The target was a glyoxalase from Streptococcus.

Target sequence: MTNRGLGSINATLLVTDIEKSRFFYESLLKLKVQYEFYDGRLICYSWGNSDEIILRISQVEEEELASLPKPLGTGVEFILNVGRGYQYAPGSFEKHGYPFIWDGCLVAYDPDGYKWMLAG

Starting minibinder: QRIYSITVDFNPDSWDSPDLTIRFHFNAGGYPVVIEISTYRTDDYVTVYIDIRIRDADGNIIFRRRFEFVFERERQ

Predicted structure:
Amino acid sequence: MTNRGLGSINATLLVTDIEKSRFFYESLLKLKVQYEFYDGRLICYSWGNSDEIILRISQVEEEELASLPKPLGTGVEFILNVGRGYQYAPGSFEKHGYPFIWDGCLVAYDPDGYKWMLAG
Amino acid sequence: QRIYSITVDFNPDSWDSPDLTIRFHFNAGGYPVVIEISTYRTDDYVTVYIDIRIRDADGNIIFRRRFEFVFERERQ
Repeated sequence: MTNRGLGSINATLLVTDIEKSRFFYESLLKLKVQYEFYDGRLICYSWGNSDEIILRISQVEEEELASLPKPLGTGVEFILNVGRGYQYAPGSFEKHGYPFIWDGCLVAYDPDGYKWMLAG
Repeated sequence: QRIYSITVDFNPDSWDSPDLTIRFHFNAGGYPVVIEISTYRTDDYVTVYIDIRIRDADGNIIFRRRFEFVFERERQ
């Protein structure tokens, strides 16, 4: 494969409330917004100084919402290896009173039940 | 039942992204399935692993495959 525009793994997740999800990813996990599309219904995220997209979140359409099993995050887990800085990840969660577990790494769930682990 | 996508990029433009692991688990016909997709970055390479495990009802692994795709780091 020699496609210049491809080079990492990432995920696009459906979310039920884009504003709640943005808080989790931007304020708690500290991901950086690279792009916003469709009046903010699709957000593309990177980490640190990288412009590589590692996560996209997409607001589920109202027509589809009632037919989807909830919580949407059931059955998938994400581990982000952020290096030594991972030890400071609880700070933002503690500051905002957002639930998390420390089990050798930070473990937290986004508003739709997508499980995230930040490790080093 | 749920709609999401996982994209594997084979030629990263940036080297300073953290390694990511996505572990997907579900039941297929009563068999627990785990698919794990991860990256591992070194100075010269990024490796993408895809690991698939299927278990029976007693927890025994009845199928396991691991794929490895190695990409050389581009330098400016």

All structures and effects on binding described here came from calculation rather than experiment.

## Step 1: Asp16

Glycine in place of the binder's Asp16 made no appreciable difference to predicted binding, and the starting design remained the parent. This loop aspartate had rested against target Ser50 and hydrogen-bonded to it. Glycine instead bonded through its backbone to target Glu52, and the binder's first strand shifted, exchanging some backbone pairings. The aspartate side chain therefore seemed dispensable.

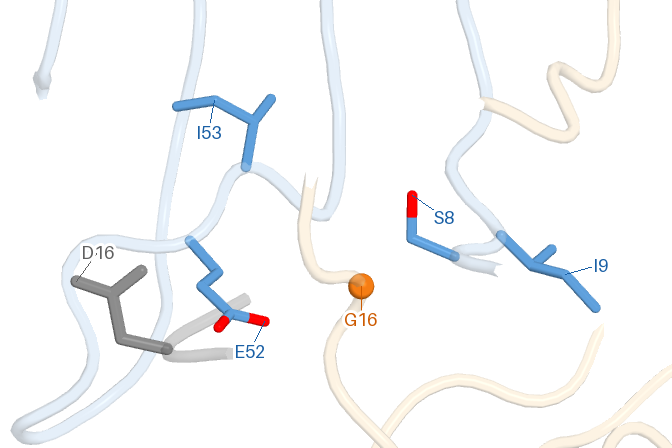
Glycine in place of binder Asp16, with the old binder overlaid on the new pose, the old side chain gray, the new residue orange, and target Ser8, Ile9, Glu52 and Ile53 blue. These views use one predicted model apiece and draw its polar contacts as dashes; the discussion ignores those that don't recur across predictions.

## Step 2: Ile22 and Arg41

Lysines in place of both Ile22 and Arg41 of the binder were strongly disfavored by the calculation and were dropped. Ile22 had nestled against target Ile9 and Phe78, while Arg41 had formed a salt bridge with target Glu52. The variant could not be placed reliably. Putting a charge among hydrophobic side chains was plausibly costlier than exchanging one positive residue for another, though neither mutation was tested alone.

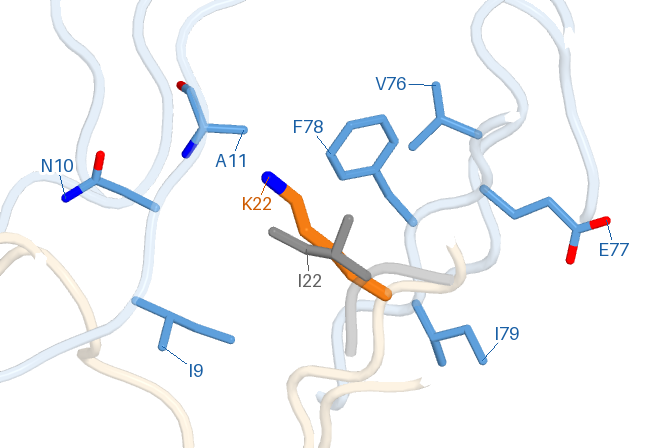
Lysine in place of binder Ile22, overlaid on the parent's pose near target Ile9, Val76 and Phe78.

## Step 3: Arg2 and Phe10

With tyrosine in place of Arg2 and aspartate in place of Phe10, the binder scored about level with the parent, which was retained. Position 2 had no lasting target contact in either form, and Phe10 had only grazed target Leu6 and Gly7. As the pose shifted, the first strand lost hydrogen bonds while binder Leu20 gained packing against target Phe78 and Trp116, perhaps an even trade.

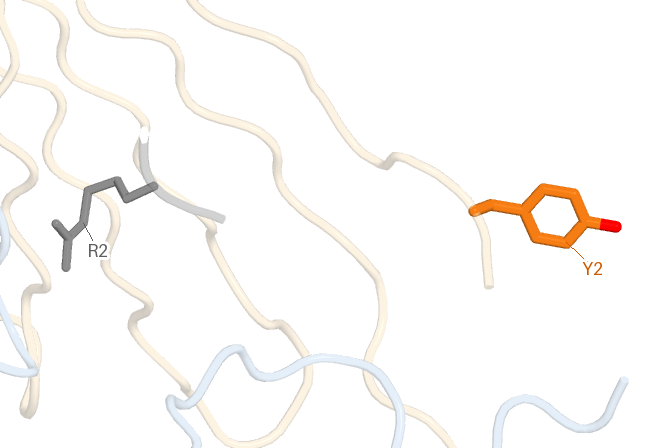
Tyrosine in place of binder Arg2, with the old binder overlaid on the new pose.

## Step 4: Asp13 and Pro18

Glutamine in place of Asp13 and aspartate in place of Pro18 gave the binder a predicted loss, and neither was kept. Asp13 had made no steady contact, but Pro18 had sat against target Trp47, Leu80, Asn81 and Val82. That largely nonpolar patch probably suited a proline ring better than a carboxylate, although the double mutant yielded no dependable pose to check.

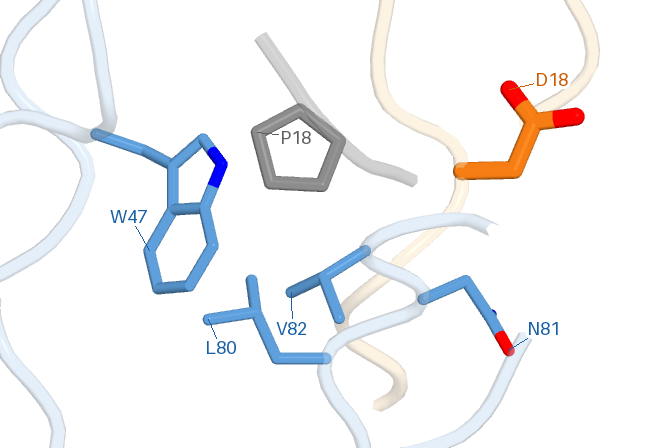
Aspartate in place of binder Pro18, overlaid on the parent's pose beside target Trp47, Leu80, Asn81 and Val82.

## Step 5: Ile3 and Phe24

The calculation was indifferent to leucine in place of the binder's Ile3 with tryptophan in place of Phe24, so the parent stood. Leu3 packed against target Leu72, whereas isoleucine had only brushed target Leu14. The bulkier Trp24, however, kept just a marginal contact with target Val76, on which phenylalanine had rested. These changes may have offset each other.

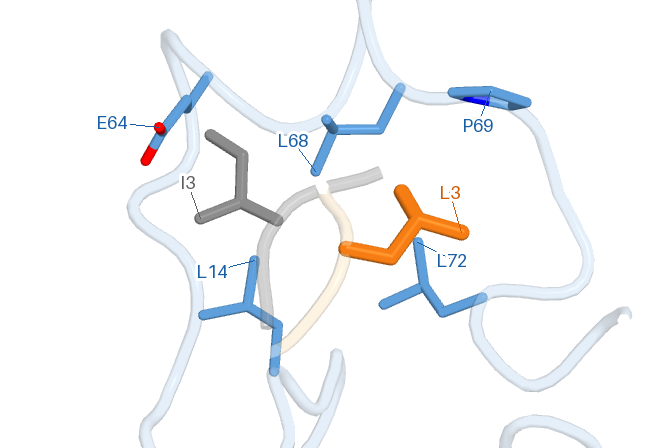
Leucine in place of binder Ile3, near target Leu14, Leu68, Pro69 and Leu72.

## Step 6: Val8 and Leu20

A binder with isoleucine in place of Val8 and asparagine in place of Leu20 was predicted to bind far worse and was discarded. Both original residues had leaned on target Ile9, with Leu20 also reaching target Leu80. No trustworthy pose emerged for the variant. A polar amide in this hydrophobic cluster was the likelier problem, but crowding by the larger isoleucine could not be excluded.

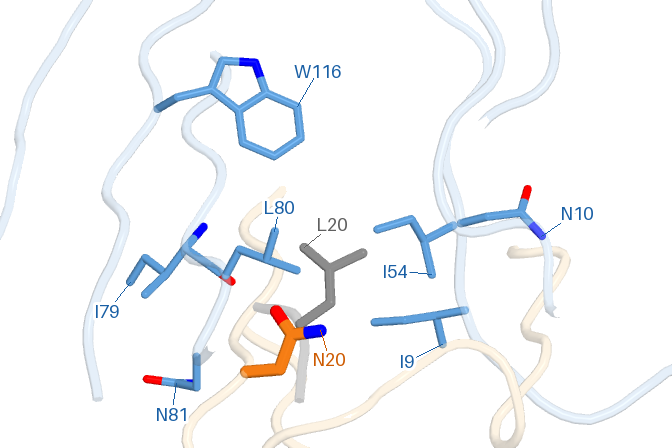
Asparagine in place of binder Leu20, overlaid on the parent's pose among target Ile9, Ile54, Leu80 and Trp116.

## Step 7: Ile3 and Asp9

Proline in place of the binder's Ile3 and glutamate in place of Asp9 brought a large predicted gain, and this variant became the parent. The first strand slid along the target by two residues: the backbone of binder position 9 switched from target Ser8 to Asn10, and that of binder Ser5 from target Thr12 to Leu14. Ser5 also gained packing and a hydrogen bond with target Leu72, while binder Pro3 only skimmed target Pro69. The new alignment may have fitted better, but neither mutation could be credited separately.

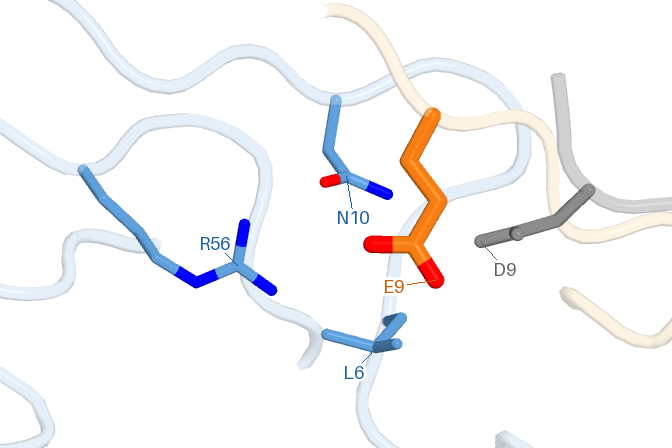
Glutamate in place of binder Asp9, near target Leu6, Asn10 and Arg56, with the old binder overlaid on the new pose.

## Step 8: Val48

Isoleucine in place of the binder's Val48 scored above the parent and was carried forward. Neither side chain at this fourth-strand position steadily touched the target, so direct contacts did not explain the gain. Elsewhere, binder Ser14 and Asp16 gained hydrogen bonds to target Ser8 and Ser50, respectively. The extra carbon may have adjusted the binder's own packing and helped to seat that loop.

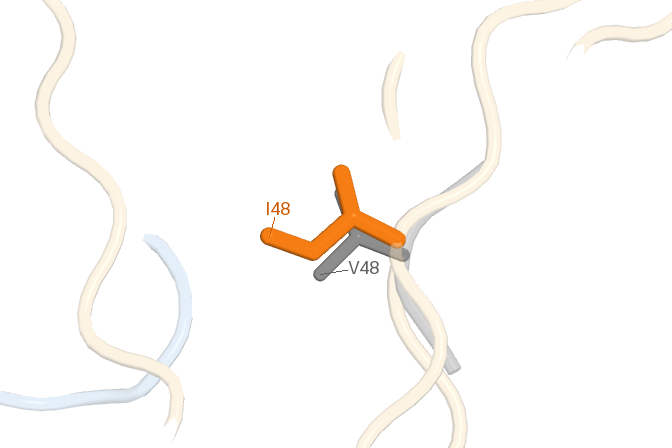
Isoleucine in place of binder Val48.

## Step 9: Gln1 and Asp19

Methionine in place of Gln1 and glutamate in place of Asp19 were neutral in the calculation, and the binder kept its earlier residues. Position 1 had no persistent target contact before or after. Position 19, in the second strand, paired with target Asn81 through its backbone, a bond that the longer side chain left intact.

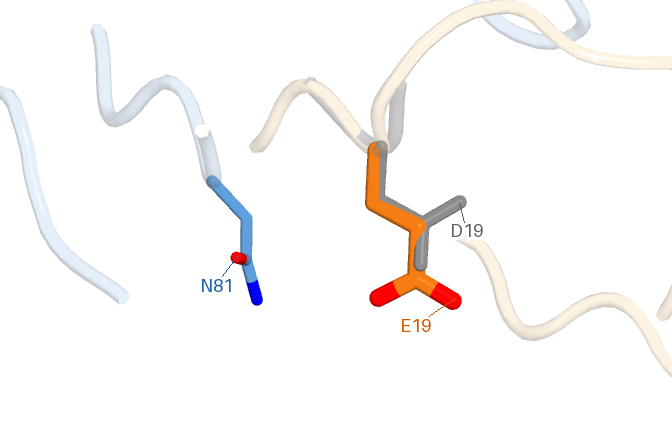
Glutamate in place of binder Asp19, beside target Asn81.

## Step 10: Asp16 and Thr39

Asparagine in place of the binder's Asp16 with arginine in place of Thr39 scored far below the parent and was set aside. Asn16 lost the aspartate's hydrogen bonds to target Ser50 and Glu52. In the third strand, Thr39 had packed against target Ser8 and Ile9, whereas arginine reached target Gly7 and formed a salt bridge with Glu52. Meanwhile, binder Asn11 lost its contacts with target Asn3 and Leu6. Since Asp16 had been expendable in step 1, the bulky arginine was the stronger suspect, although that step used a different parent.

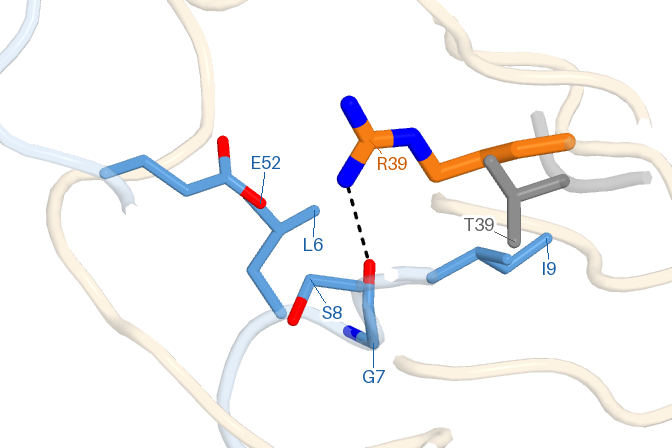
Arginine in place of binder Thr39, near target Leu6, Gly7, Ser8, Ile9 and Glu52.

## Step 11: Asn11 and Ser38

The calculation disfavored histidine in place of the binder's Asn11 combined with tryptophan in place of Ser38, leaving the parent unchanged. His11 preserved the backbone pairing with target Ser8 but lacked the asparagine's hydrogen bonds to the backbone of target Asn3 and Leu6. Position 38 hardly reached target Ile9 with either side chain. Losing the amide's bonds may have mattered, though tryptophan could also have disturbed the binder's sheet.

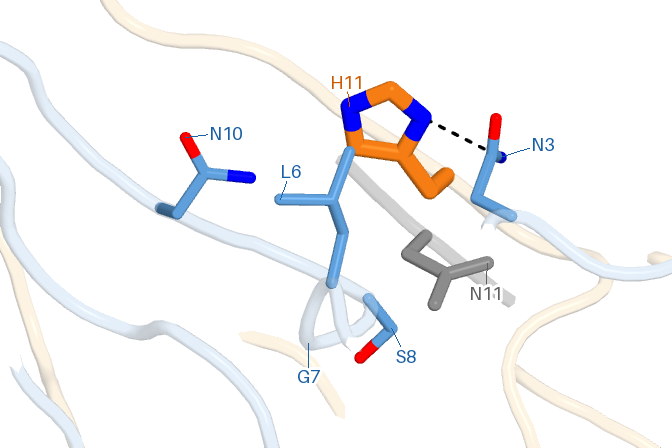
Histidine in place of binder Asn11, near target Asn3, Leu6 and Ser8.

## Step 12: Trp15 and Ser17

Glutamate in place of the binder's Trp15 and alanine in place of Ser17 produced a large predicted loss and were not retained. Both original loop residues had bonded through their backbones to target Glu52, and the serine hydroxyl had bonded to the backbone of target Ser8. Neither replacement held a steady contact, and the binder adopted a different pose, suggesting that this loop helped to position it.

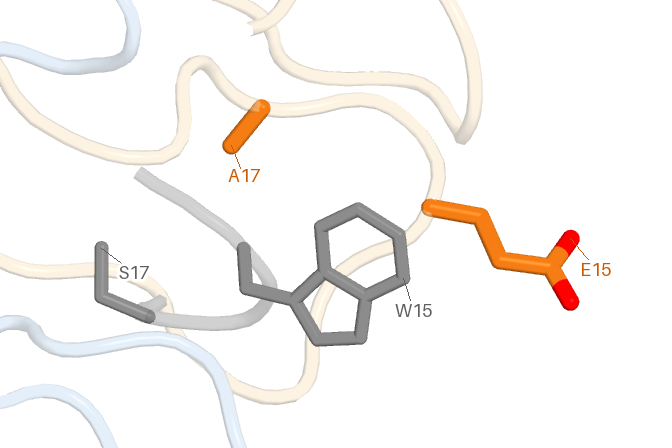
Alanine in place of binder Ser17 and glutamate in place of Trp15, with the old binder overlaid on the new pose.

## Step 13: Tyr4 and Asn11

With phenylalanine in place of Tyr4 and glutamine in place of Asn11, the binder was predicted to bind better and became the parent. The first strand returned to its starting alignment, and binder Pro3 now paired with target Leu14. Tyr4 had only brushed the target, whereas Phe4 settled against target Leu13, Val76 and Tyr114. Gln11 hydrogen-bonded to target Ser8 and the backbone of Ile53, and also lay against Glu52. Removing the hydroxyl may have suited a nonpolar patch, and lengthening the amide may have brought new partners within reach, but their contributions were not separated.

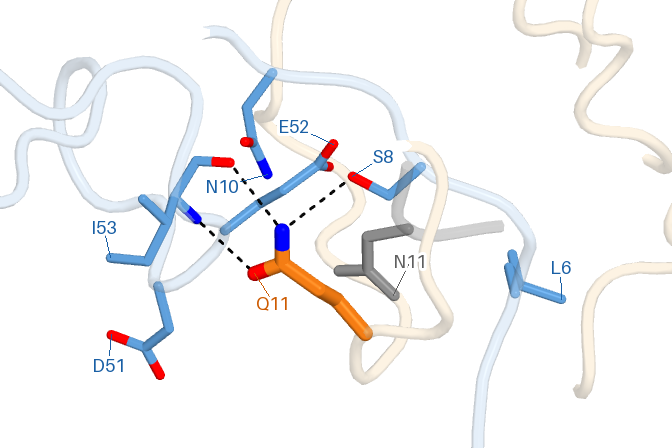
Glutamine in place of binder Asn11, near target Leu6, Ser8, Glu52 and Ile53, with the old binder overlaid on the new pose.

## Step 14: Val46

Leucine in place of the binder's Val46 scored below the parent, so valine stayed. This fourth-strand residue had packed against target Leu6, while leucine met target Gly7 instead. The compact, beta-branched valine may have suited both the strand and the available space better.

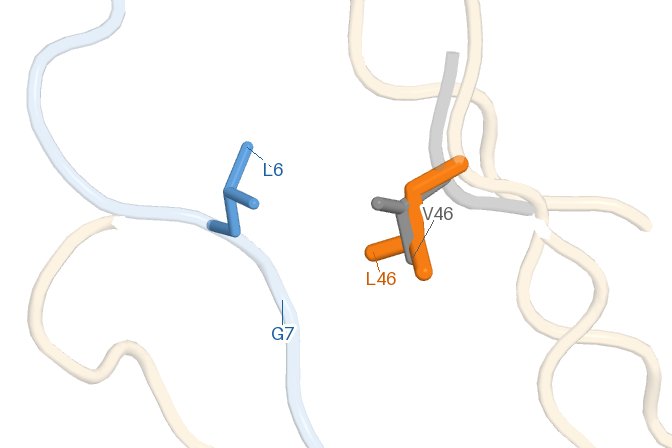
Leucine in place of binder Val46, beside target Leu6 and Gly7.

## Step 15: Arg73

Histidine in place of the binder's Arg73 was a predicted loss and was dropped. Both residues at this loop position lay against target Leu6, so the local contact offered no clear explanation. The cost may have been indirect: binder Phe10 and Asp13 lost packing with target Gly5 and Leu6, respectively, and binder Ser14 lost its hydrogen bond to target Ser50.

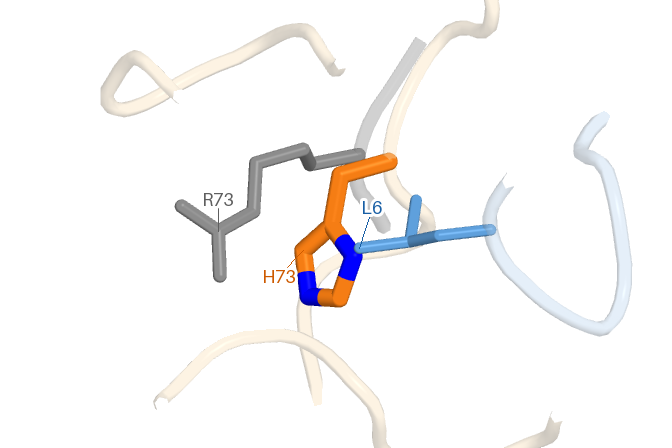
Histidine in place of binder Arg73, beside target Leu6.

## Step 16: Ser17

Glycine in place of the binder's Ser17 was heavily disfavored by the calculation and was not adopted. Serine had packed against target Glu52 and hydrogen-bonded to it, whereas glycine made only glancing contact with target Ser50 and Glu52. The neighbouring binder Pro18 also lost its packing with target Val82. Removing the hydroxyl and loosening the loop probably both contributed, consistent with the loss when alanine occupied this position in step 12.

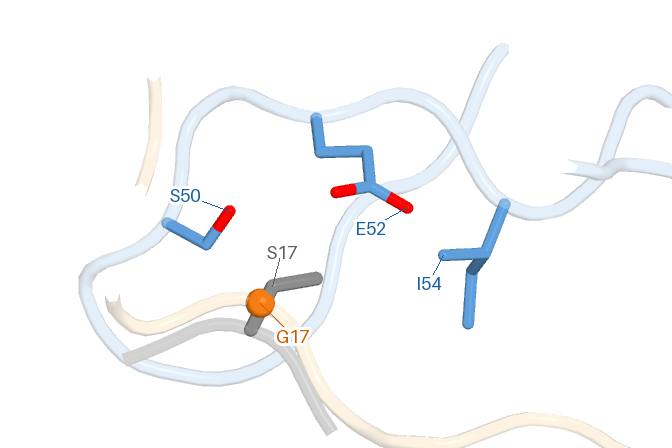
Glycine in place of binder Ser17, near target Ser50, Glu52 and Ile54.

## The resulting design

The best design came from step 13 and carried Pro3, Phe4, Glu9, Gln11 and Ile48 as its mutations. It was predicted to bind far better than the start, with a confidently modelled interface.

Final sequence: QRPFSITVEFQPDSWDSPDLTIRFHFNAGGYPVVIEISTYRTDDYVTIYIDIRIRDADGNIIFRRRFEFVFERERQ

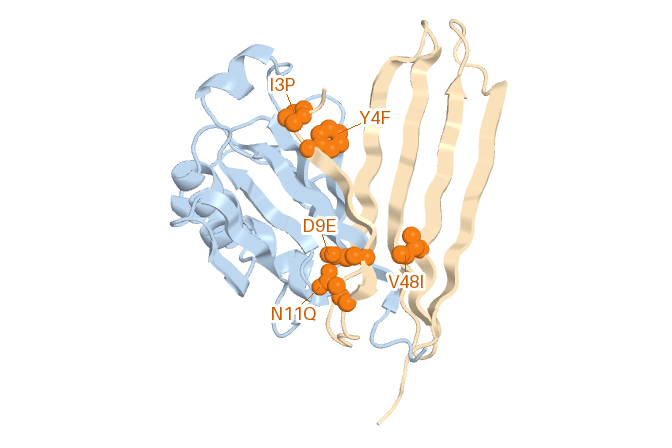
The final complex, with the target pale blue, the binder pale orange and the side chains that differ from the start as orange spheres.

The predictions favored a binder that paired backbones with two stretches of the target: binder positions 3, 5, 7, 9 and 11 along target residues 6–14, and binder positions 19, 21, 23 and 25 along target residues 75–81.

They also favored nonpolar side chains beside those pairings. Binder Leu20, Ile22 and Ile37 gathered around target Ile9, joined in the final pose by Ile48. Binder Pro18 met target Trp47, Pro3 and Phe4 covered the region around target Leu13 and Leu14, and compact Val46 met target Leu6.

Among polar residues, the clearest preference was for binder Ser17, whose hydroxyl faced target Glu52. The favored design also had a long amide at position 11, and salt bridges from binder Glu9, Arg23 and Arg41 to target Arg56, Glu77 and Glu52, respectively, though none was tested alone.

The calculation argued against glycine at binder position 17, leucine at 46 and histidine at 73. Less certainly, because the evidence came from paired mutations, it argued against polar or charged residues at 18, 20 and 22, and against a long, charged side chain at 39.